Q: What is the target, and where does the binder sit on it? Here are the sequences.

Target: MEGTWDCRHRNRKPEDAVAGIFIAFVNVTDPEKYKNYMALTPAAVAAYDGEWLVRGGATETMEGPEETRRVVAIRFPSVERAREFWTSQEYQTAKIERAGAAEMHAILAEGV

Starting minibinder: QPELEFDYSRVSHGDIDRFVEENKGEYSPKLASITLRAAKRIGSPERLRRLARQMSPENRRVFLSILRDFRDAARRRQ

Computed backbone of the complex, before any changes:
Amino acid sequence: MEGTWDCRHRNRKPEDAVAGIFIAFVNVTDPEKYKNYMALTPAAVAAYDGEWLVRGGATETMEGPEETRRVVAIRFPSVERAREFWTSQEYQTAKIERAGAAEMHAILAEGV
Amino acid sequence: QPELEFDYSRVSHGDIDRFVEENKGEYSPKLASITLRAAKRIGSPERLRRLARQMSPENRRVFLSILRDFRDAARRRQ
Repeated sequence: MEGTWDCRHRNRKPEDAVAGIFIAFVNVTDPEKYKNYMALTPAAVAAYDGEWLVRGGATETMEGPEETRRVVAIRFPSVERAREFWTSQEYQTAKIERAGAAEMHAILAEGV
Repeated sequence: QPELEFDYSRVSHGDIDRFVEENKGEYSPKLASITLRAAKRIGSPERLRRLARQMSPENRRVFLSILRDFRDAARRRQ
């Protein structure tokens, strides 16, 4: 049991780094080719300390036009680490495998 | 998973490239290269175990097989 005092800052990591959140909406146009890319990304993400928050799980549109695309969200230890992931040889080699198989809209945001 | 206890952080990119070329008949060059480069960067057995647990059973088997074969090849050169 946590026997110490309760605080809104409970559960903070040892360092107070601001996470980098990678979020993507993916229109998969060639599912079989896209699988080749998906086989490569776990190792690439892990190499940069990424943690999958969403990896194509079911979604529900809560407001606005229905969102039907695949959703990806990954937390990295920092925005800079996420940028390193995106430009890395590991990820860029994997990215080649999705060329022509999907249309991706991806952003990197500061997390909490 | 004894192959995850090997110290991949000390592995050179040259050793990785050689393994990938020598095993291109067995493993996709991209998959082997990404796997070994990731293992080198990760370095930690605990983090490698965590990665393996996130993979599908099929992908995990290939991941572990690449690491095992690389480790065994590296040990033979000692």

A: The target is a bacterial DUF1330 domain-containing protein. Its site is mostly helical, with a largely nonpolar stretch from A39 to Y48, the loop residue D49, and a polar side including Q89, E90, T93 and E97. The 78-residue binder meets it mainly through helices 2 and 3. All structures and binding changes here are computed predictions, not laboratory measurements.

Q: The start is our current lead. What do R47S and L51F do to it?

A: In binder helix 3, R47 hydrogen-bonds to the target's A46 backbone and forms a salt bridge with D49, while L51 rests on target P42, A43 and A46. The mutant ranks far lower, with no reliable pose. Lost polar bonds or crowding by phenylalanine could be responsible.

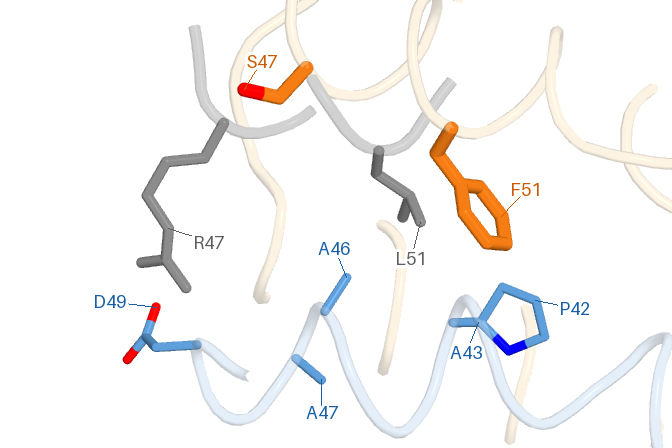
R47S and L51F near target P42, A43, A46 and D49, with old side chains gray, new ones orange and target residues blue. Each close-up shows one of several predicted models, with close polar atoms joined by dashes; some don't hold up in repeat predictions, and the text doesn't count them.

Q: What about A38I?

A: A38, in binder helix 2, lies against target A43. Predicted affinity is much lower. The binder cannot be placed with confidence, probably because a branched side chain needs more room than this close contact allows.

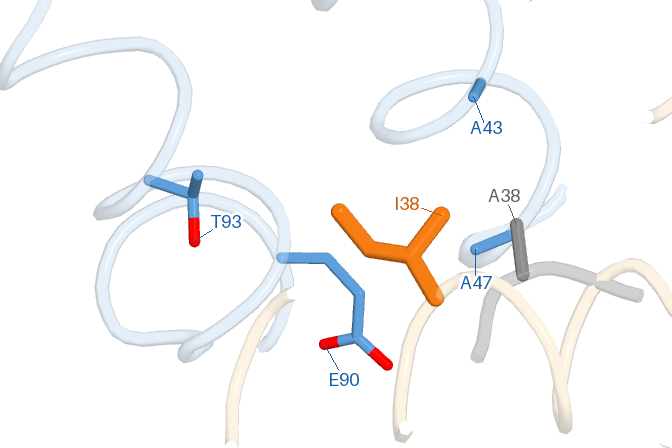
A38I beside target A43, A47, E90 and T93.

Q: And I34R with Q54F?

A: I34 in helix 2 contacts target L40, T93 and A94; Q54 in helix 3 only grazes target W52. This is a far poorer predicted binder, with an uncertain pose. Burying a charge beside L40 is a plausible cost, though neither mutation is isolated.

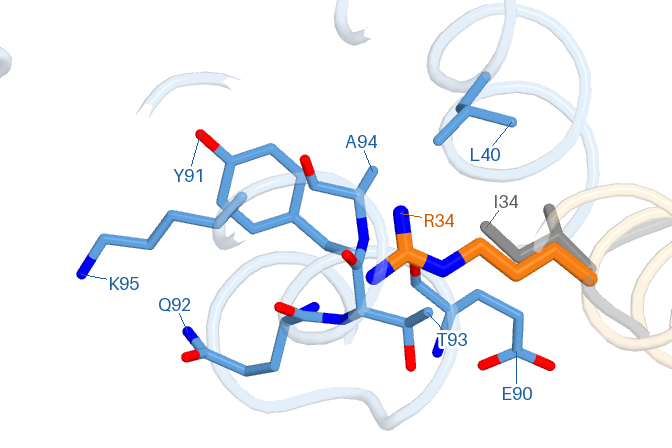
I34R, overlaid on the earlier pose, near target L40, T93 and A94.

Q: How does R41L fare?

A: R41 in helix 2 lies on target A47 and Y48, hydrogen-bonds to Y48 and pairs with E90, close to the target's similarly charged R81. The mutant ranks far lower and has no dependable pose. Leucine can make neither polar bond, which may explain it.

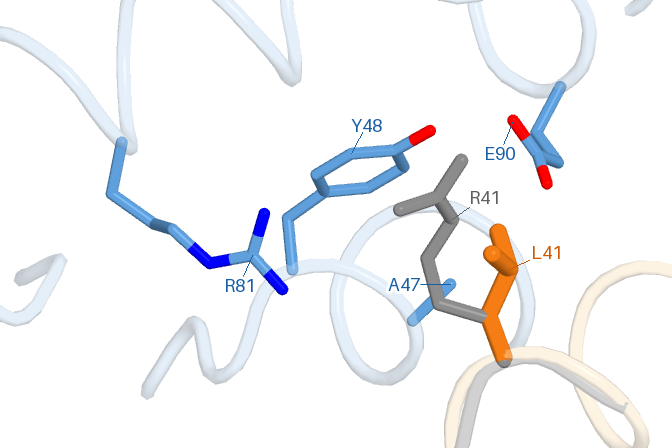
R41L, overlaid on the earlier pose, near target A47, Y48, R81 and E90.

Q: What happens with I42V and R47F?

A: I42 in helix 2 covers target A46 and A47, and binder R47 bonds to A46 and D49. Predicted affinity is far lower, and the placement is unresolved. Valine may cover too little, or the arginine's bonds may be missed.

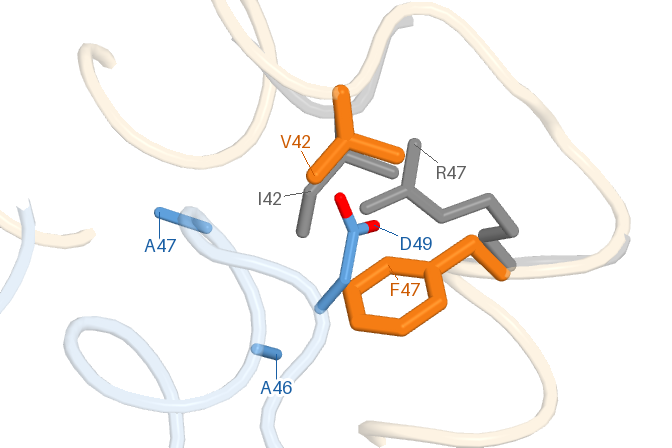
I42V and R47F, overlaid on the earlier pose, near target A46, A47 and D49.

Q: And L51I alone?

A: L51 sits against target P42, A43 and A46. The mutant is a poorer predicted binder, without a trustworthy pose. The volume is unchanged, so branching nearer the backbone may suit this patch less.

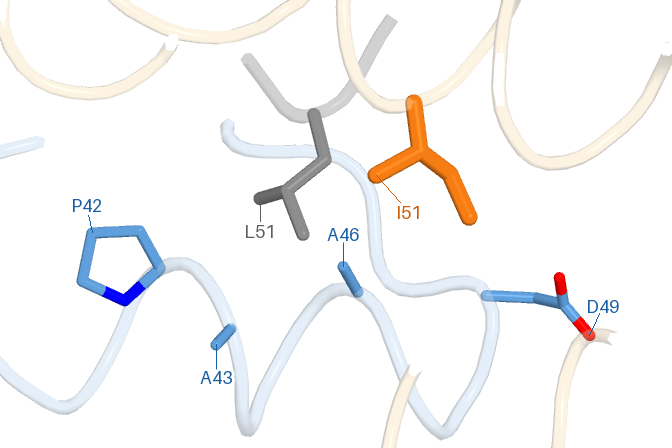
L51I near target P42, A43 and A46.

Q: What about the same swap elsewhere, L31I?

A: L31 in helix 2 touches target L40. This mutant ranks lower. Shape may matter, but no reliable contacts are available to explain it.

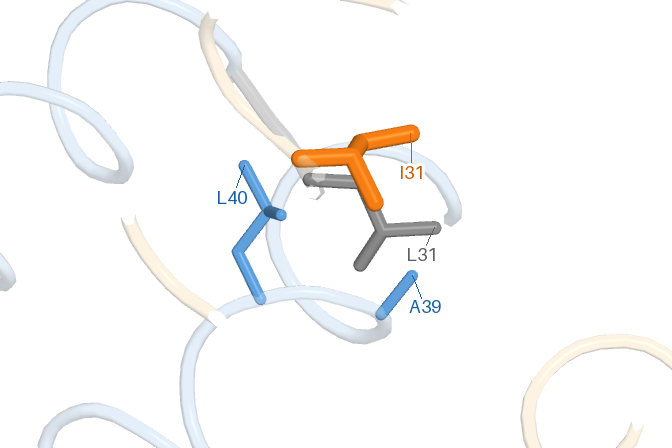
L31I beside target A39 and L40.

Q: What do L31V and R41K do together?

A: L31 meets target L40, while R41 engages target A47, Y48 and E90 near R81. Predicted affinity is far higher, making this the current lead. V31 keeps the L40 contact. K41 touches A47, Y48 and E90, without arginine's polar bonds or its close approach to R81. A better fit at L40 or less repulsion could help, but the two cannot be separated.

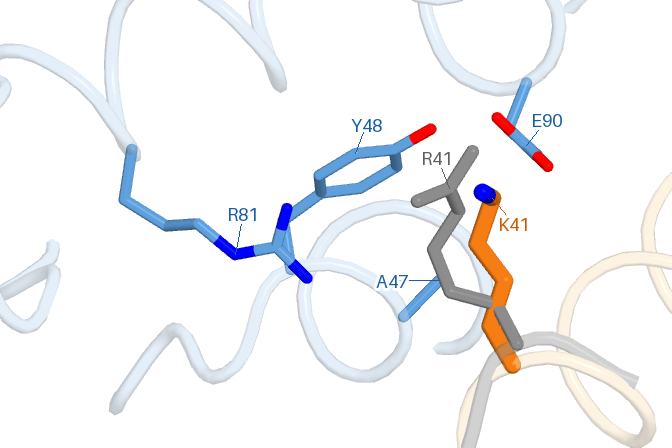
R41K among target A47, Y48, R81 and E90.

Q: From that lead, what about K30Q and I42F?

A: K30 in helix 2 touches target T93 and forms a salt bridge with E97; I42 covers target A46 and A47. The pair ranks far lower, with no clear pose. Phenylalanine may be too bulky against the alanines, though K30Q could contribute.

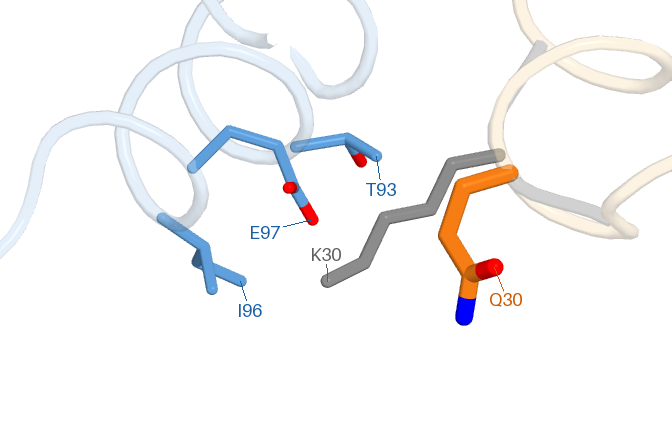
K30Q, overlaid on the earlier pose, near target T93, I96 and E97.

Q: And K41H with R47M?

A: K41 contacts target A47, Y48 and E90, and R47 pairs with target D49. The result is a much poorer predicted binder that cannot be placed reliably. Giving up positive charges near acidic target residues is a likely cost.

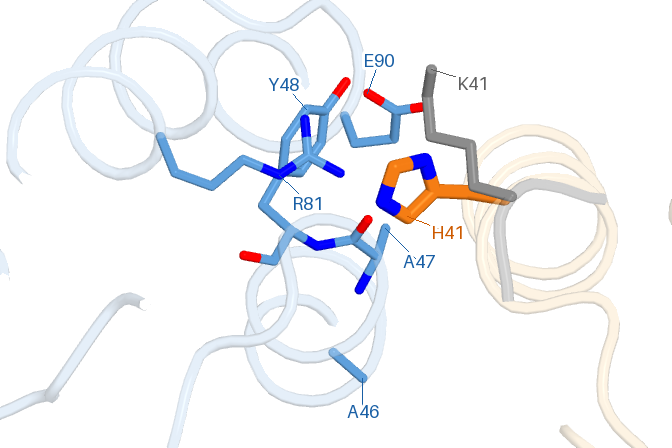
K41H, overlaid on the earlier pose, near target A47, Y48 and E90.

Q: How do R37N and N59V fare?

A: R37 in helix 2 lies along target Q89 and E90, and N59 in helix 4 just brushes target A39. Predicted affinity is lower. V59 settles against A39, but N37 reaches only E90, so losing Q89 may outweigh the added contact.

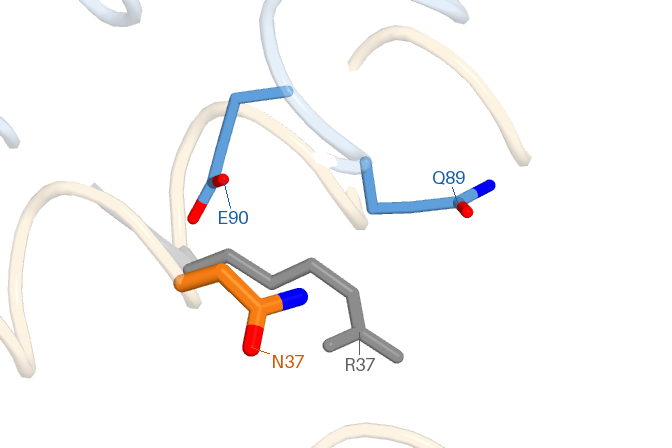
R37N beside target Q89 and E90.

Q: What does K30A do?

A: K30 contacts target T93 and pairs with E97. The mutant ranks far higher and becomes the current lead. A30 only skims L40, T93 and E97, so the contacts do not explain the gain. The salt bridge appears dispensable.

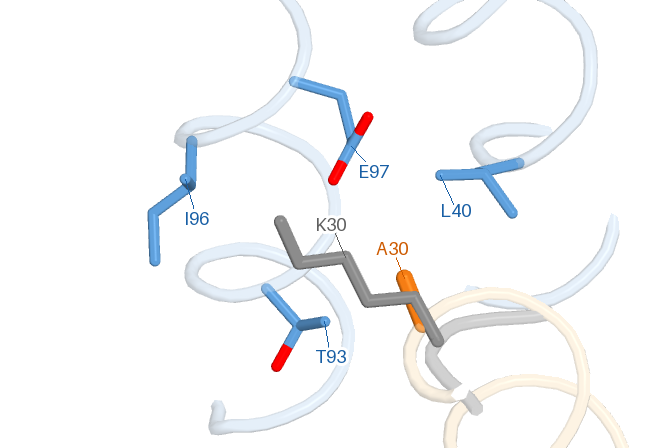
K30A near target L40, T93 and E97.

Q: With that kept, what about V31F and K41M?

A: V31 touches target L40, and K41 rests on target A47 and Y48. Predicted affinity is far lower, and the pose is uncertain. Either the larger ring or the lost charge could be the cause.

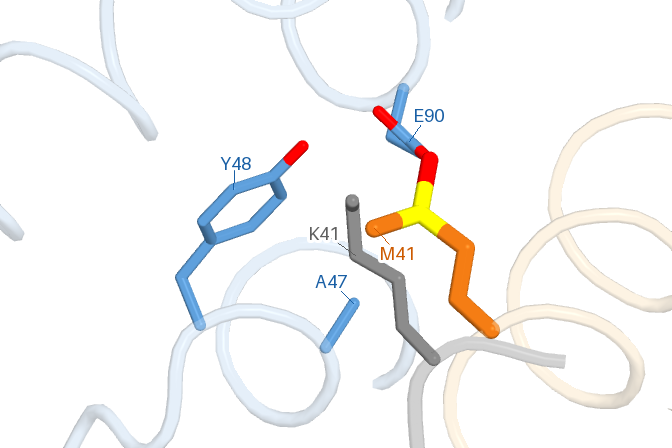
K41M near target A47, Y48 and E90.

Q: And I34V with R37M?

A: I34 now contacts target L40, E90, T93 and A94, and R37 lies along target Q89 and E90. This is a better predicted binder and becomes the current lead. V34 loses only A94, and M37 keeps both neighbors. Elsewhere, binder A30 meets target E97 and binder N59 meets target A39, although K41 nears target R81. The smaller side chains may let the binder settle closer, but neither earns the credit alone.

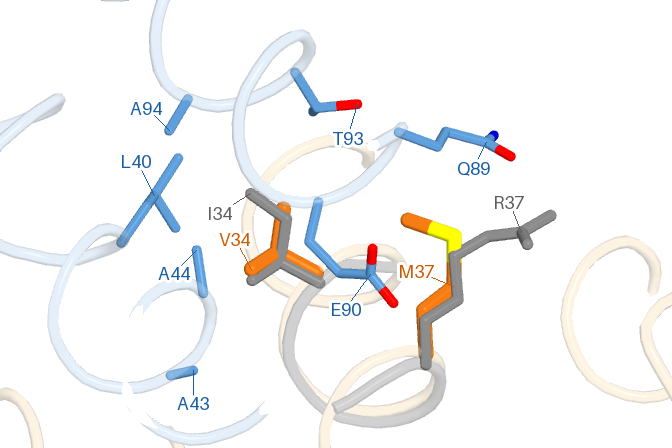
I34V and R37M near target L40, Q89, E90 and T93.

Q: What do A30W and A38Q do to this lead?

A: These alanines face target E97 and A43, respectively. The mutant ranks far lower, with no credible pose. As with A38I, crowding at 38 is plausible, though tryptophan may also interfere.

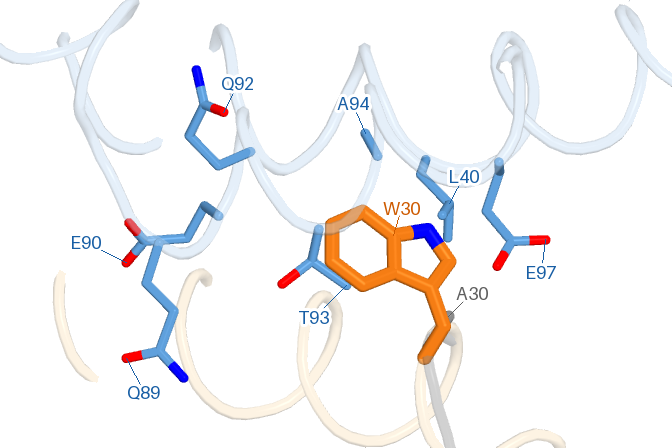
A30W, overlaid on the earlier pose, near target L40, T93 and E97.

Q: How about V31F with M37R?

A: V31 touches target L40, and M37 spans target Q89 and E90. Predicted affinity is about the same, so the current lead stays. F31 contacts both A39 and L40, while R37 keeps methionine's neighbors and hydrogen-bonds to Q89. The ring can apparently fit, which points toward K41M in the earlier pair, although the backgrounds differ.

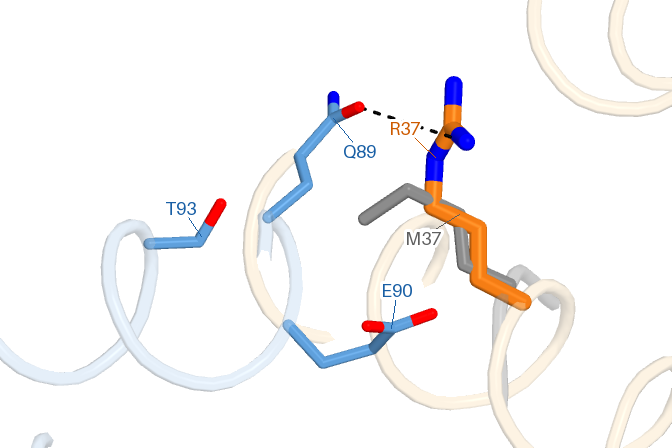
M37R near target Q89, E90 and T93.

Q: And M37R with K41R?

A: M37 contacts target Q89 and E90; K41 lies on target A47 and Y48 near R81. The mutant ranks about level and is not kept. R37 hydrogen-bonds to Q89, and R41 regains its bonds to Y48 and E90. Those bonds may only repay the cost of shedding water. This also hints that L31V mattered in the earlier gain with R41K.

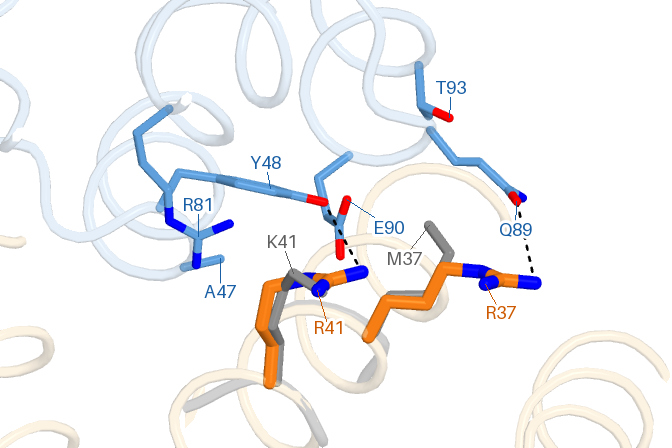
M37R and K41R among target Y48, R81, Q89 and E90.

Q: What does A30R do?

A: A30 touches target E97. Predicted affinity is essentially unchanged, and the current lead stands. R30 reaches T93 and I96 and forms a salt bridge with E97, while binder V34 loses target E90. A long, positive side chain is thus tolerated here, with gains and losses perhaps cancelling.

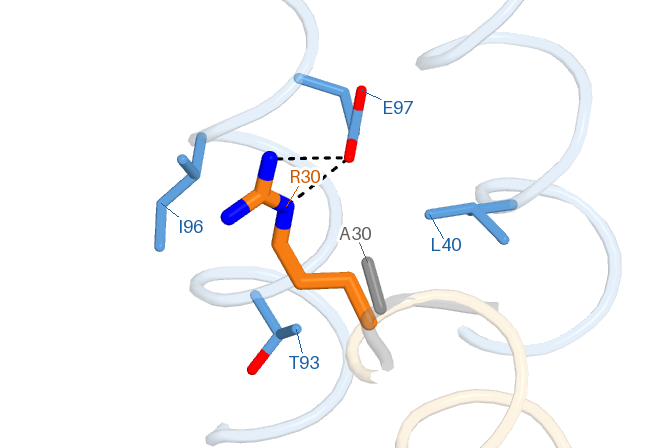
A30R near target T93, I96 and E97.

Q: Which design ranks highest overall?

A: The one carrying K30A, L31V, I34V, R37M and R41K. It is a far better predicted binder than the start, with a confidently modelled interface.

Its sequence: QPELEFDYSRVSHGDIDRFVEENKGEYSPAVASVTLMAAKKIGSPERLRRLARQMSPENRRVFLSILRDFRDAARRRQ

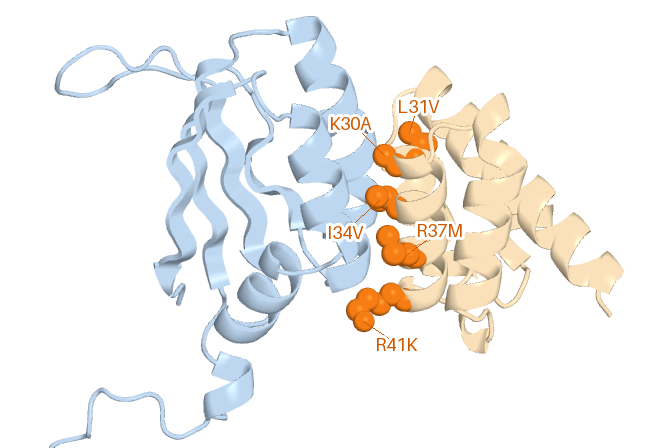
The whole final complex, with the target pale blue, the binder pale orange and side chains that differ from the start as orange spheres.

Q: So what does this target want from a binder?

A: The predictions favor compact nonpolar side chains along binder helix 2: alanine at 30 by target E97, valines at 31 and 34 on L40, alanine at 38 on A43, and isoleucine at 42 over A46 and A47. Binder position 37 suits a long side chain, methionine or arginine, across target Q89 and E90, and position 41 suits lysine or arginine by target Y48. In helix 3, they favor arginine at 47 for target D49 and the A46 backbone, and leucine at 51 on the patch around target P42.

They disfavor bulk at binder position 38, leucine at 41 and isoleucine at 31 or 51. Arginine at 34, asparagine at 37 and replacements of I42 or R47 also look risky, though that evidence comes only from paired mutations. Extra salt bridges and hydrogen bonds do not by themselves mean higher predicted affinity.